Q: The target is an RNA methyltransferase from Bacillota.

Its sequence is: MTEQKITSRKNPLLRQVKRLLSSRKAREEAGLFAADGTKLLTEAVRYYPGLHTVILSEGVQAEVPENVRLIRVPPDVMASLSPMQTPQGALFLCTLPGKKSYAPAPGSLLLDGIQDPGNLGTILRTADALDIPVALLEGCADPYSHKVVRASMGAVLRTQPVLTTWEEAKTACAQAGIPVAVTALSDRAKDLRQASLSRMAVVIGSEGQGVRPEILASADTELVIPMNPHCESLNAAIAAAIVMWQMKQ

The starting minibinder is: KGVEDMTAKEVVELYTEEQRELFGRRISEAADATEEELDAILEDAMFEAIDLSDSEDARDELWDVGDVHLGDPEARQAFVDAMLEVFAKADQ

Modelled complex:
């Protein structure tokens, strides 16, 4: 197989790569996402059936399947494409996964408005490690942005979250008899250690706004992580990790 | 309202102060650039500036705006002039 070389920064493919790295609209229109890193490429080769194109800096070696398009670029072109300060010399494109209908499950997470890519990636990484299903409600960062893919340490290449709405998730959980719990700082909230989290779908809200009022109003149970009284909140990914650990008890 | 109807000043104002600082540094380093060199410099600066935003909607808007207002030499020069005017005012 003859690999292709591209040396012009104005080549349409290279501009498309930049768009895919930074634009959800571009990803959705193309049906592709882009990621940066040799370690992430290794994960994609092993686990992700949608690996589409690999872009390597000249002089960088990587295992690339024969059925995958391979493009070589000069190091200065790679530096212009890579969002990293110290590029590893590998970029790759993957097809977006097909859309799936939300399937409610006990011992699962619903993420409401998790906008920070670092927090979302960390939650997805932790959920993959603990074998916990995750659905993304409205307002979350795009799991296929390069920032989330990197923060997940490649977990999104192994296990993809389901994208859904609160109305769909609420309806599905009610029909399946799966209680929905939310984290809240109300007097009604139960210590999460006293709830059967393995039987519930648990909603984690955004750092700044918490869980949306319509979700709070619809919840079957309110949960609290007990903290010192002077503490107002935990980082969303840390709160999610505590919840997920408790789910597996 | 179409992106084509925005003035260069309106486009510059879509960027945050941090993003405008990035453009200002890149433009200053390119004082003697040819038209082709300036195009490449602004494309790189645009990508870097867009990547600073955590908002998906903001990034999409800035790409749409960049396609129009950095897409040809006249639009690029108007953008550069408006960006430099912002820095001239900041030094006062």
């Amino acid at each position: 197989m003859t690999e292709q070389k591209i040396t012009s920064r104005k080549n349409p493919l290279l501009r498309q790569v930049k768009r895919l790295l930074s634009s959800r609209k571009a990803r959705e229109e193309a049906g592709l996402f882009a990621a940066d890193g040799t370690k992430l490429l290794t994960e994609a080769v092993r686990y992700y059936p949608g690996l589409h194109t690999v872009i390597l800096s000249e002089g960088v070696q990587a295992e690339v399947p024969e059925n995958v398009r391979l493009i070589r670029v000069p190091p200065d072109v790679m530096a212009s494409l890579s969002p990293m300060q110290t590029p590893q010399g590998a970029l790759f494109l993957c097809t977006l996964p097909g859309k799936k209908s939300y399937a409610p499950a006990p011992g699962s997470l619903l993420l409401d408005g998790i906008q920070d890519p670092g927090n979302l990636g960390t939650i997805l990484r932790t959920a993959d490690a603990l074998d916990i299903p995750v659905a993304l409600l409205e307002g979350c960062a795009d799991p296929y942005s390069h920032k989330v893919v990197r923060a997940s340490m490649g977990a999104v290449l192994r296990t993809q979250p389901v994208l859904t709405t609160w109305e769909e998730a609420k309806t599905a959980c009610a029909q399946a008899g799966i209680p929905v719990a939310v984290t809240a700082l109300s007097d009604r909230a139960k210590d999460l250690r006293q709830a059967s989290l393995s039987r519930m779908a648990v909603v984690i809200g955004s750092e700044g706004q918490g869980v949306r009022p319509e979700i709070l109003a619809s919840a079957d149970t309110e949960l609290v992580i007990p903290m010192n009284p002077h503490c107002e909140s935990l980082n969303a990914a840390i709160a999610a990790a505590i919840v997920m650990w408790q789910m597996k008890q | 309202k179409g992106v084509e109807d925005m003035t260069a000043k309106e486009v510059v104002e879509l960027y945050t102060e941090e993003q405008r600082e990035l453009f200002g540094r890149r433009i200053s380093e390119a004082a003697d650039a040819t038209e082709e060199e300036l195009d490449a410099i602004l494309e790189d600066a645009m990508f870097e500036a867009i990547d600073l935003s955590d908002s998906e909607d903001a990034r999409d808007e800035l790409w749409d705006v960049g396609d129009v207002h950095l897409g040809d030499p006249e639009a690029r020069q108007a953008f550069v002039d408006a960006m430099l005017e912002v820095f001239a005012k900041a030094d006062q």

A: All structures and outcomes here are computed predictions, with nothing measured in a lab.

Q: Is the Glu43Trp/Asp51Met variant an improvement over the starting design for binding the target?

A: Yes, a predicted improvement, and it becomes the template. Both positions lie on binder helix 3. Glu43 forms a salt bridge with target Arg15, whereas Trp43 lies against target Arg15 and Lys18, whose long side chains can support an aromatic ring. Asp51 hydrogen-bonds to target His146 and Lys147, while Met51 rests on target Ser22. Nonpolar contact may outweigh the polar bonds lost, but this round cannot separate the substitutions.

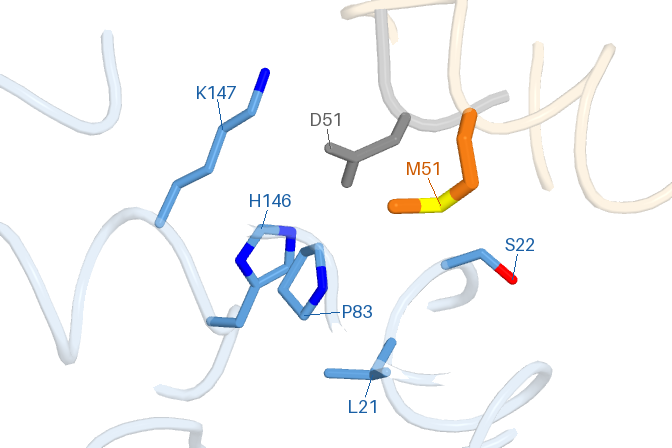
Asp51Met near target Leu21, Ser22, Pro83, His146 and Lys147, with the old side chain gray, the new one orange and target residues blue. Each close-up shows one of several predicted models, with close polar atoms joined by dashes; the description keeps to bonds found in a majority of the models.

Q: Say whether Asp44Pro raises binding.

A: It doesn't; it is predicted to lower it sharply, so the template stays. Asp44, on binder helix 3, pairs with target Lys18, and the variant cannot be placed reliably on the target. Proline removes the charge and tends to disrupt helices, and either effect could be responsible.

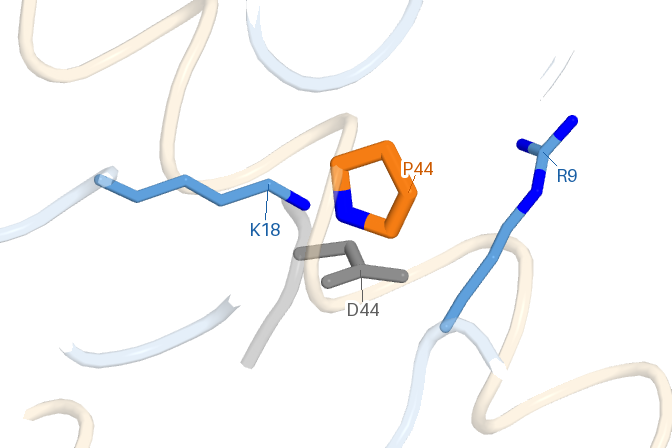
Asp44Pro with target Arg9 and Lys18.

Q: Can you tell me whether Arg25Lys/Phe47Tyr improves or worsens binding to the target?

A: It improves predicted binding, and both substitutions join the template. On binder helix 3, Tyr47 keeps the contact that phenylalanine makes with target Lys18 and adds a hydrogen bond to the backbone of target Leu81. Binder Met51 also reaches target Pro83. Binder position 25, on helix 2, has no consistent target contact with either side chain, so the new hydroxyl is the likelier cause, though it is not tested alone.

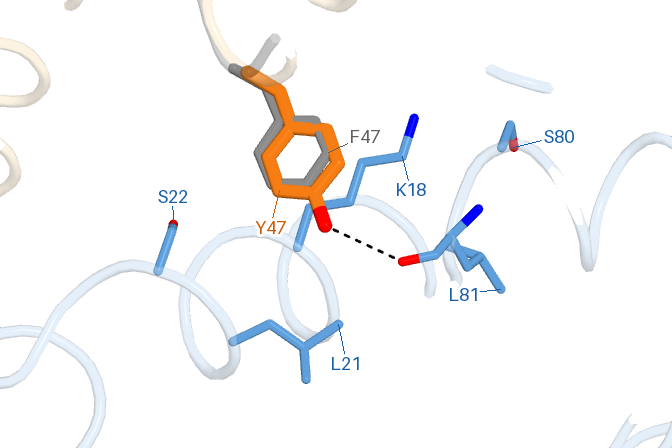
Phe47Tyr with target Lys18, Leu21, Ser22, Ser80 and Leu81.

Q: Would Ile41Tyr/Tyr47Phe be considered an affinity-maturing change?

A: No, it erodes predicted affinity severely and is dropped. Binder Phe47 still meets target Lys18 but cannot hydrogen-bond to target Leu81. Position 41, on the same binder helix, makes no lasting target contact before or after. This fits a useful role for the Tyr47 hydroxyl, although the bulkier Tyr41 could also disturb the binder itself.

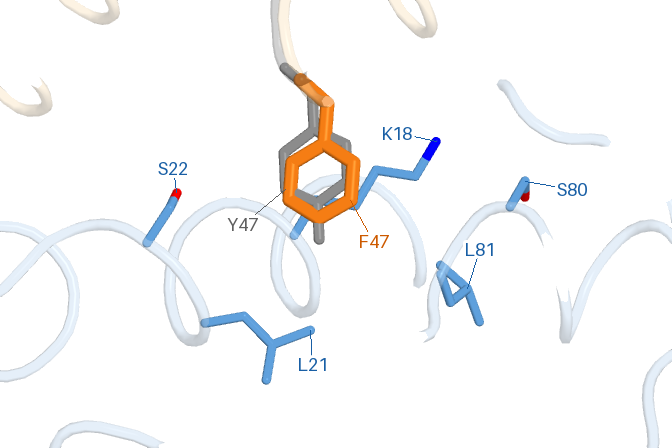
Tyr47Phe beside target Lys18, Ser22 and Leu81.

Q: Is Tyr47Gln/Trp63Gln an improvement over the template?

A: No, it's a large step backward in the predictions, and the template is unchanged. Binder Tyr47 engages target Lys18 and Leu81, while Trp63, on binder helix 4, lies against target Arg19 and hydrogen-bonds to target Ser22. With the glutamines, no dependable complex emerges. Glutamine can hydrogen-bond but lacks a broad ring, which may matter at either position.

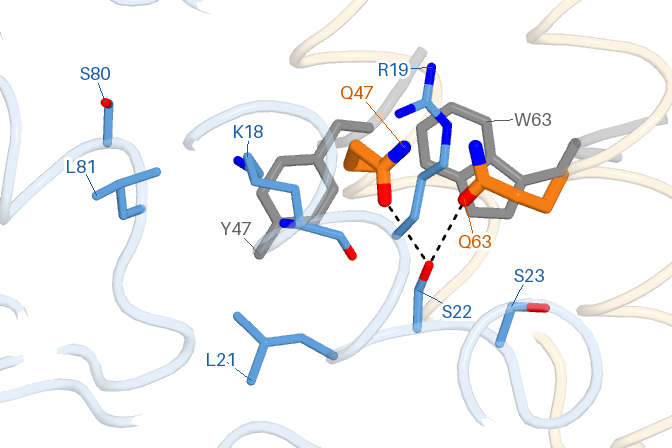
Tyr47Gln/Trp63Gln with target Lys18, Arg19, Ser22 and Leu81.

Q: Say whether Glu56Arg/Asp60Asn raises binding.

A: It doesn't; modelled binding falls steeply, and neither substitution is kept. On binder helix 4, Glu56 forms a salt bridge with target Arg27 and a hydrogen bond to the backbone of target Arg24, while Asp60 hydrogen-bonds to target Ser23. The variant's own contacts are uncertain. Removing acids and adding an arginine beside this positive patch plausibly turns attraction into repulsion.

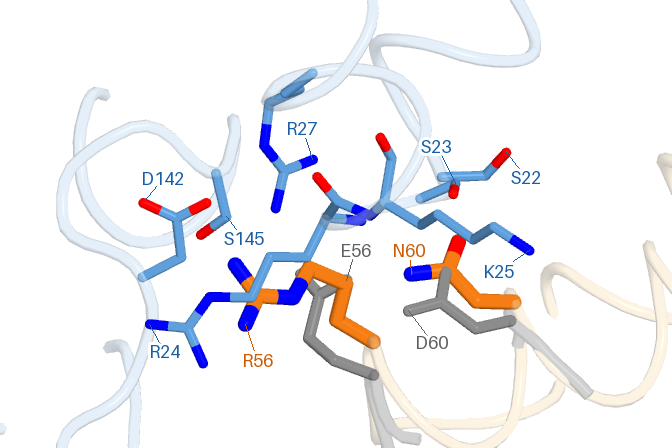
Glu56Arg/Asp60Asn, overlaid on the template's pose, near target Ser23, Arg24, Lys25, Arg27 and Asp142.

Q: Can you tell me whether Trp43Glu improves or worsens binding?

A: It greatly worsens predicted binding, so Trp43 stays. Restoring the binder's original glutamate recovers the salt bridge with target Arg15 but gives up the contact with target Lys18. Elsewhere, binder Asp39 gains a salt bridge with target Lys10, while binder Met51 loses target Pro83 and binder Asp54 loses target Lys147. This round isolates position 43, and suggests that a wide ring spanning target Arg15 and Lys18 is worth more here than a charge pair.

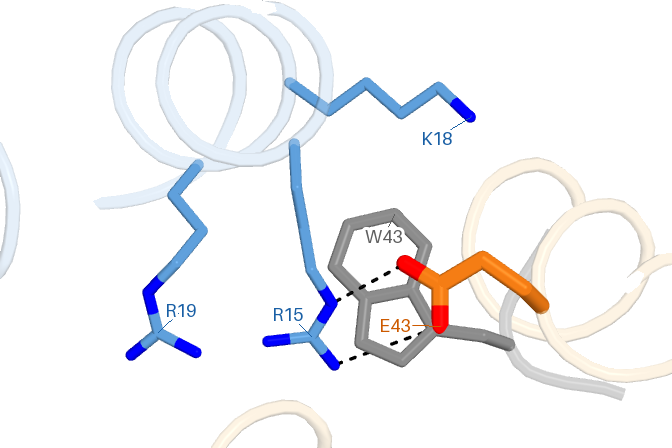
Trp43Glu with target Arg15, Lys18 and Arg19.

Q: Would Trp43Glu/Trp63Ile count as affinity-maturing?

A: No, computed affinity drops heavily, and the template holds. These binder tryptophans cover target Arg15, Lys18 and Arg19, and without them the binder has no clear placement. Trp43Glu is already very costly alone, so the share due to Ile63 is unknown.

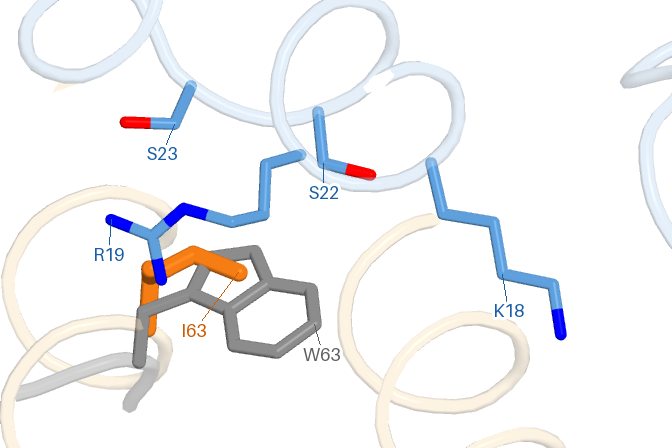
Trp63Ile with target Lys18, Arg19, Ser22 and Ser23.

Q: Is the Trp63Tyr variant an improvement over the template?

A: No, it's predicted to be a major step backward and is set aside. Binder Trp63 contacts target Arg19 and Ser22, whereas the tyrosine variant gives no trustworthy arrangement to inspect. An aromatic ring alone seems insufficient. Tryptophan's larger surface and the position of its hydrogen-bond donor may both matter.

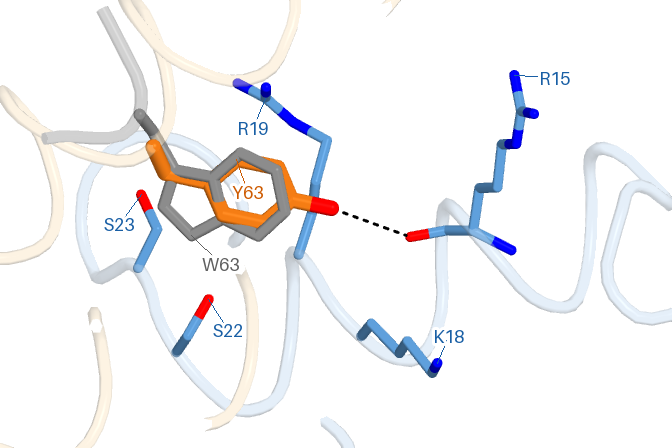
Trp63Tyr among target Arg15, Lys18, Arg19, Ser22 and Ser23.

Q: Say whether Tyr47Glu/Ile50Ser raises binding.

A: It doesn't; expected binding is far lower, and the template stays. On binder helix 3, Tyr47 contacts target Lys18 and Leu81, while Ile50 only grazes target Ser22. How the variant would dock is unresolved. Glutamate probably cannot replace the ring and its hydroxyl, even beside a lysine, though serine might also weaken the helix.

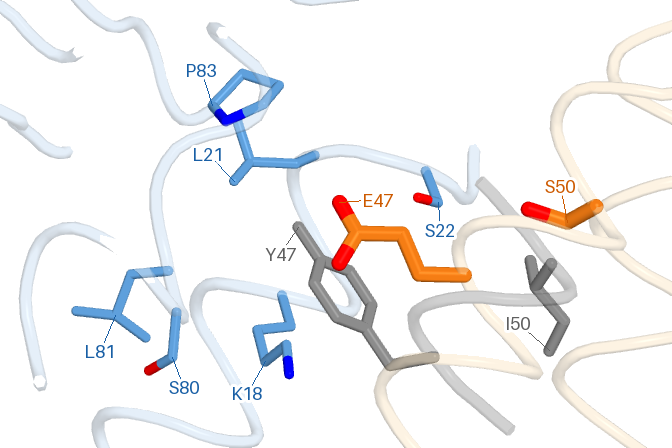
Tyr47Glu/Ile50Ser with target Lys18, Ser22, Leu81 and Pro83.

Q: Can you tell me whether Asp39Tyr/Glu56Tyr improves or worsens binding?

A: It worsens modelled binding by a wide margin and is discarded. In the template, Asp39 on binder helix 3 pairs with target Arg15, and Glu56 on binder helix 4 with target Arg27. The variant has no reliable bound structure. Lost charge or added bulk at either site could explain this, so exchanging acids for aromatics is no general recipe.

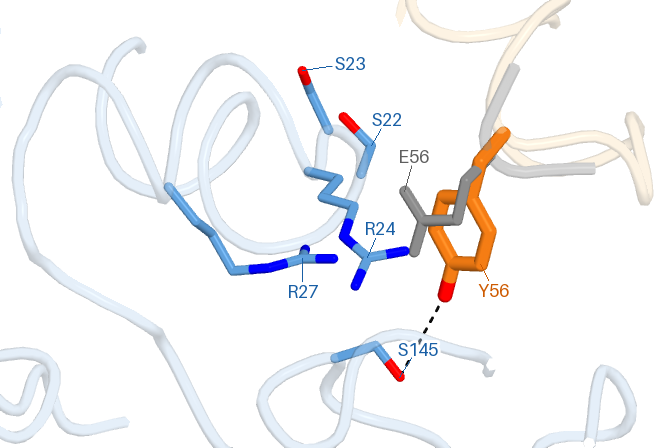
Glu56Tyr with target Ser22, Ser23, Arg24, Arg27 and Ser145.

Q: Would Arg59Glu be considered an affinity-maturing change?

A: Yes, it matures predicted affinity and enters the template. Arg59, on binder helix 4, touches target Ser22 but sits close to the similarly charged target Lys147. Glu59 keeps the serine contact without forming a salt bridge, so relief of repulsion is a reasonable inference. Neighbors shift too: binder Tyr47 gains target Ser22, binder Met51 gains target His146, and binder Glu56 moves its salt bridge from target Arg27 to Arg24. Binder Asp54 loses its pairing with target Lys147.

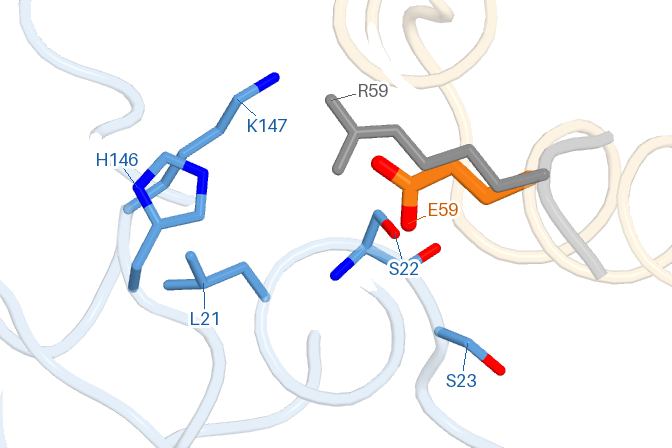
Arg59Glu with target Leu21, Ser22, Ser23, His146 and Lys147.

Q: Is the Asp67Gln variant an improvement over the template?

A: No, it's predicted to be on par, and Asp67 stays. This aspartate on binder helix 4 forms a salt bridge with target Arg19, which glutamine merely brushes. The bridge appears to add little, perhaps because water competes for the charges.

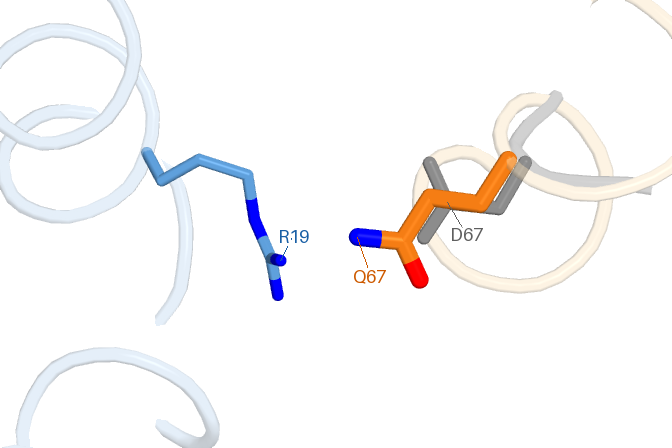
Asp67Gln beside target Arg19.

Q: Say whether Ala40Ile raises binding.

A: It doesn't; computed binding is flat, so the template keeps Ala40. Either side chain, on binder helix 3, rests against target Lys10, and the extra bulk finds no new partner.

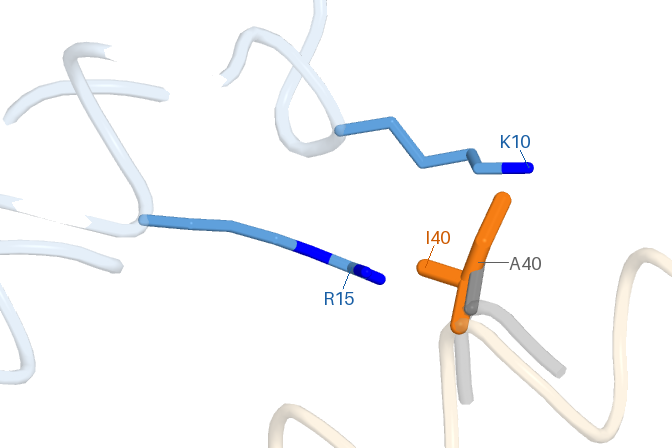
Ala40Ile with target Lys10 and Arg15.

Q: Which design is best overall?

A: The one carrying Arg25Lys/Glu43Trp/Phe47Tyr/Asp51Met/Arg59Glu, which is predicted to bind far better than the starting design, with a confidently modelled interface.

Its sequence is: KGVEDMTAKEVVELYTEEQRELFGKRISEAADATEEELDAILWDAMYEAIMLSDSEDAEDELWDVGDVHLGDPEARQAFVDAMLEVFAKADQ

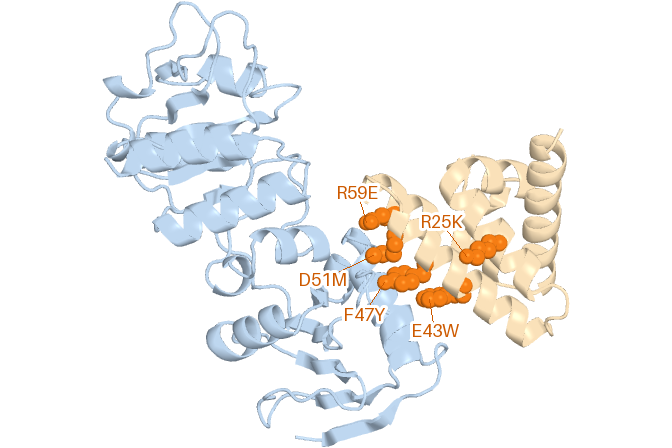
The whole final complex, with the target pale blue, the binder pale orange and side chains that differ from the start as orange spheres.

Q: What does this target want from a binder?

A: The predictions favor large aromatics on binder helices 3 and 4, laid against the target's basic side chains. Binder Trp43 covers target Arg15 and Lys18, and binder Trp63 meets target Arg19 and Ser22; single substitutions support both. Binder Tyr47, bonding to the backbone of target Leu81, and binder Met51, against target Ser22, Pro83 and His146, are supported only by combined changes.

Around this core, the predictions favor acids: binder Asp44 by target Lys18, binder Glu56 and Asp60 along target Ser23 to Lys25, and glutamate over arginine at binder position 59. Binder positions 40 and 67 tolerate the alternatives tried. The predictions argue against shrinking the key aromatics, putting proline at position 44 in helix 3, or facing this positive surface with more positive charge.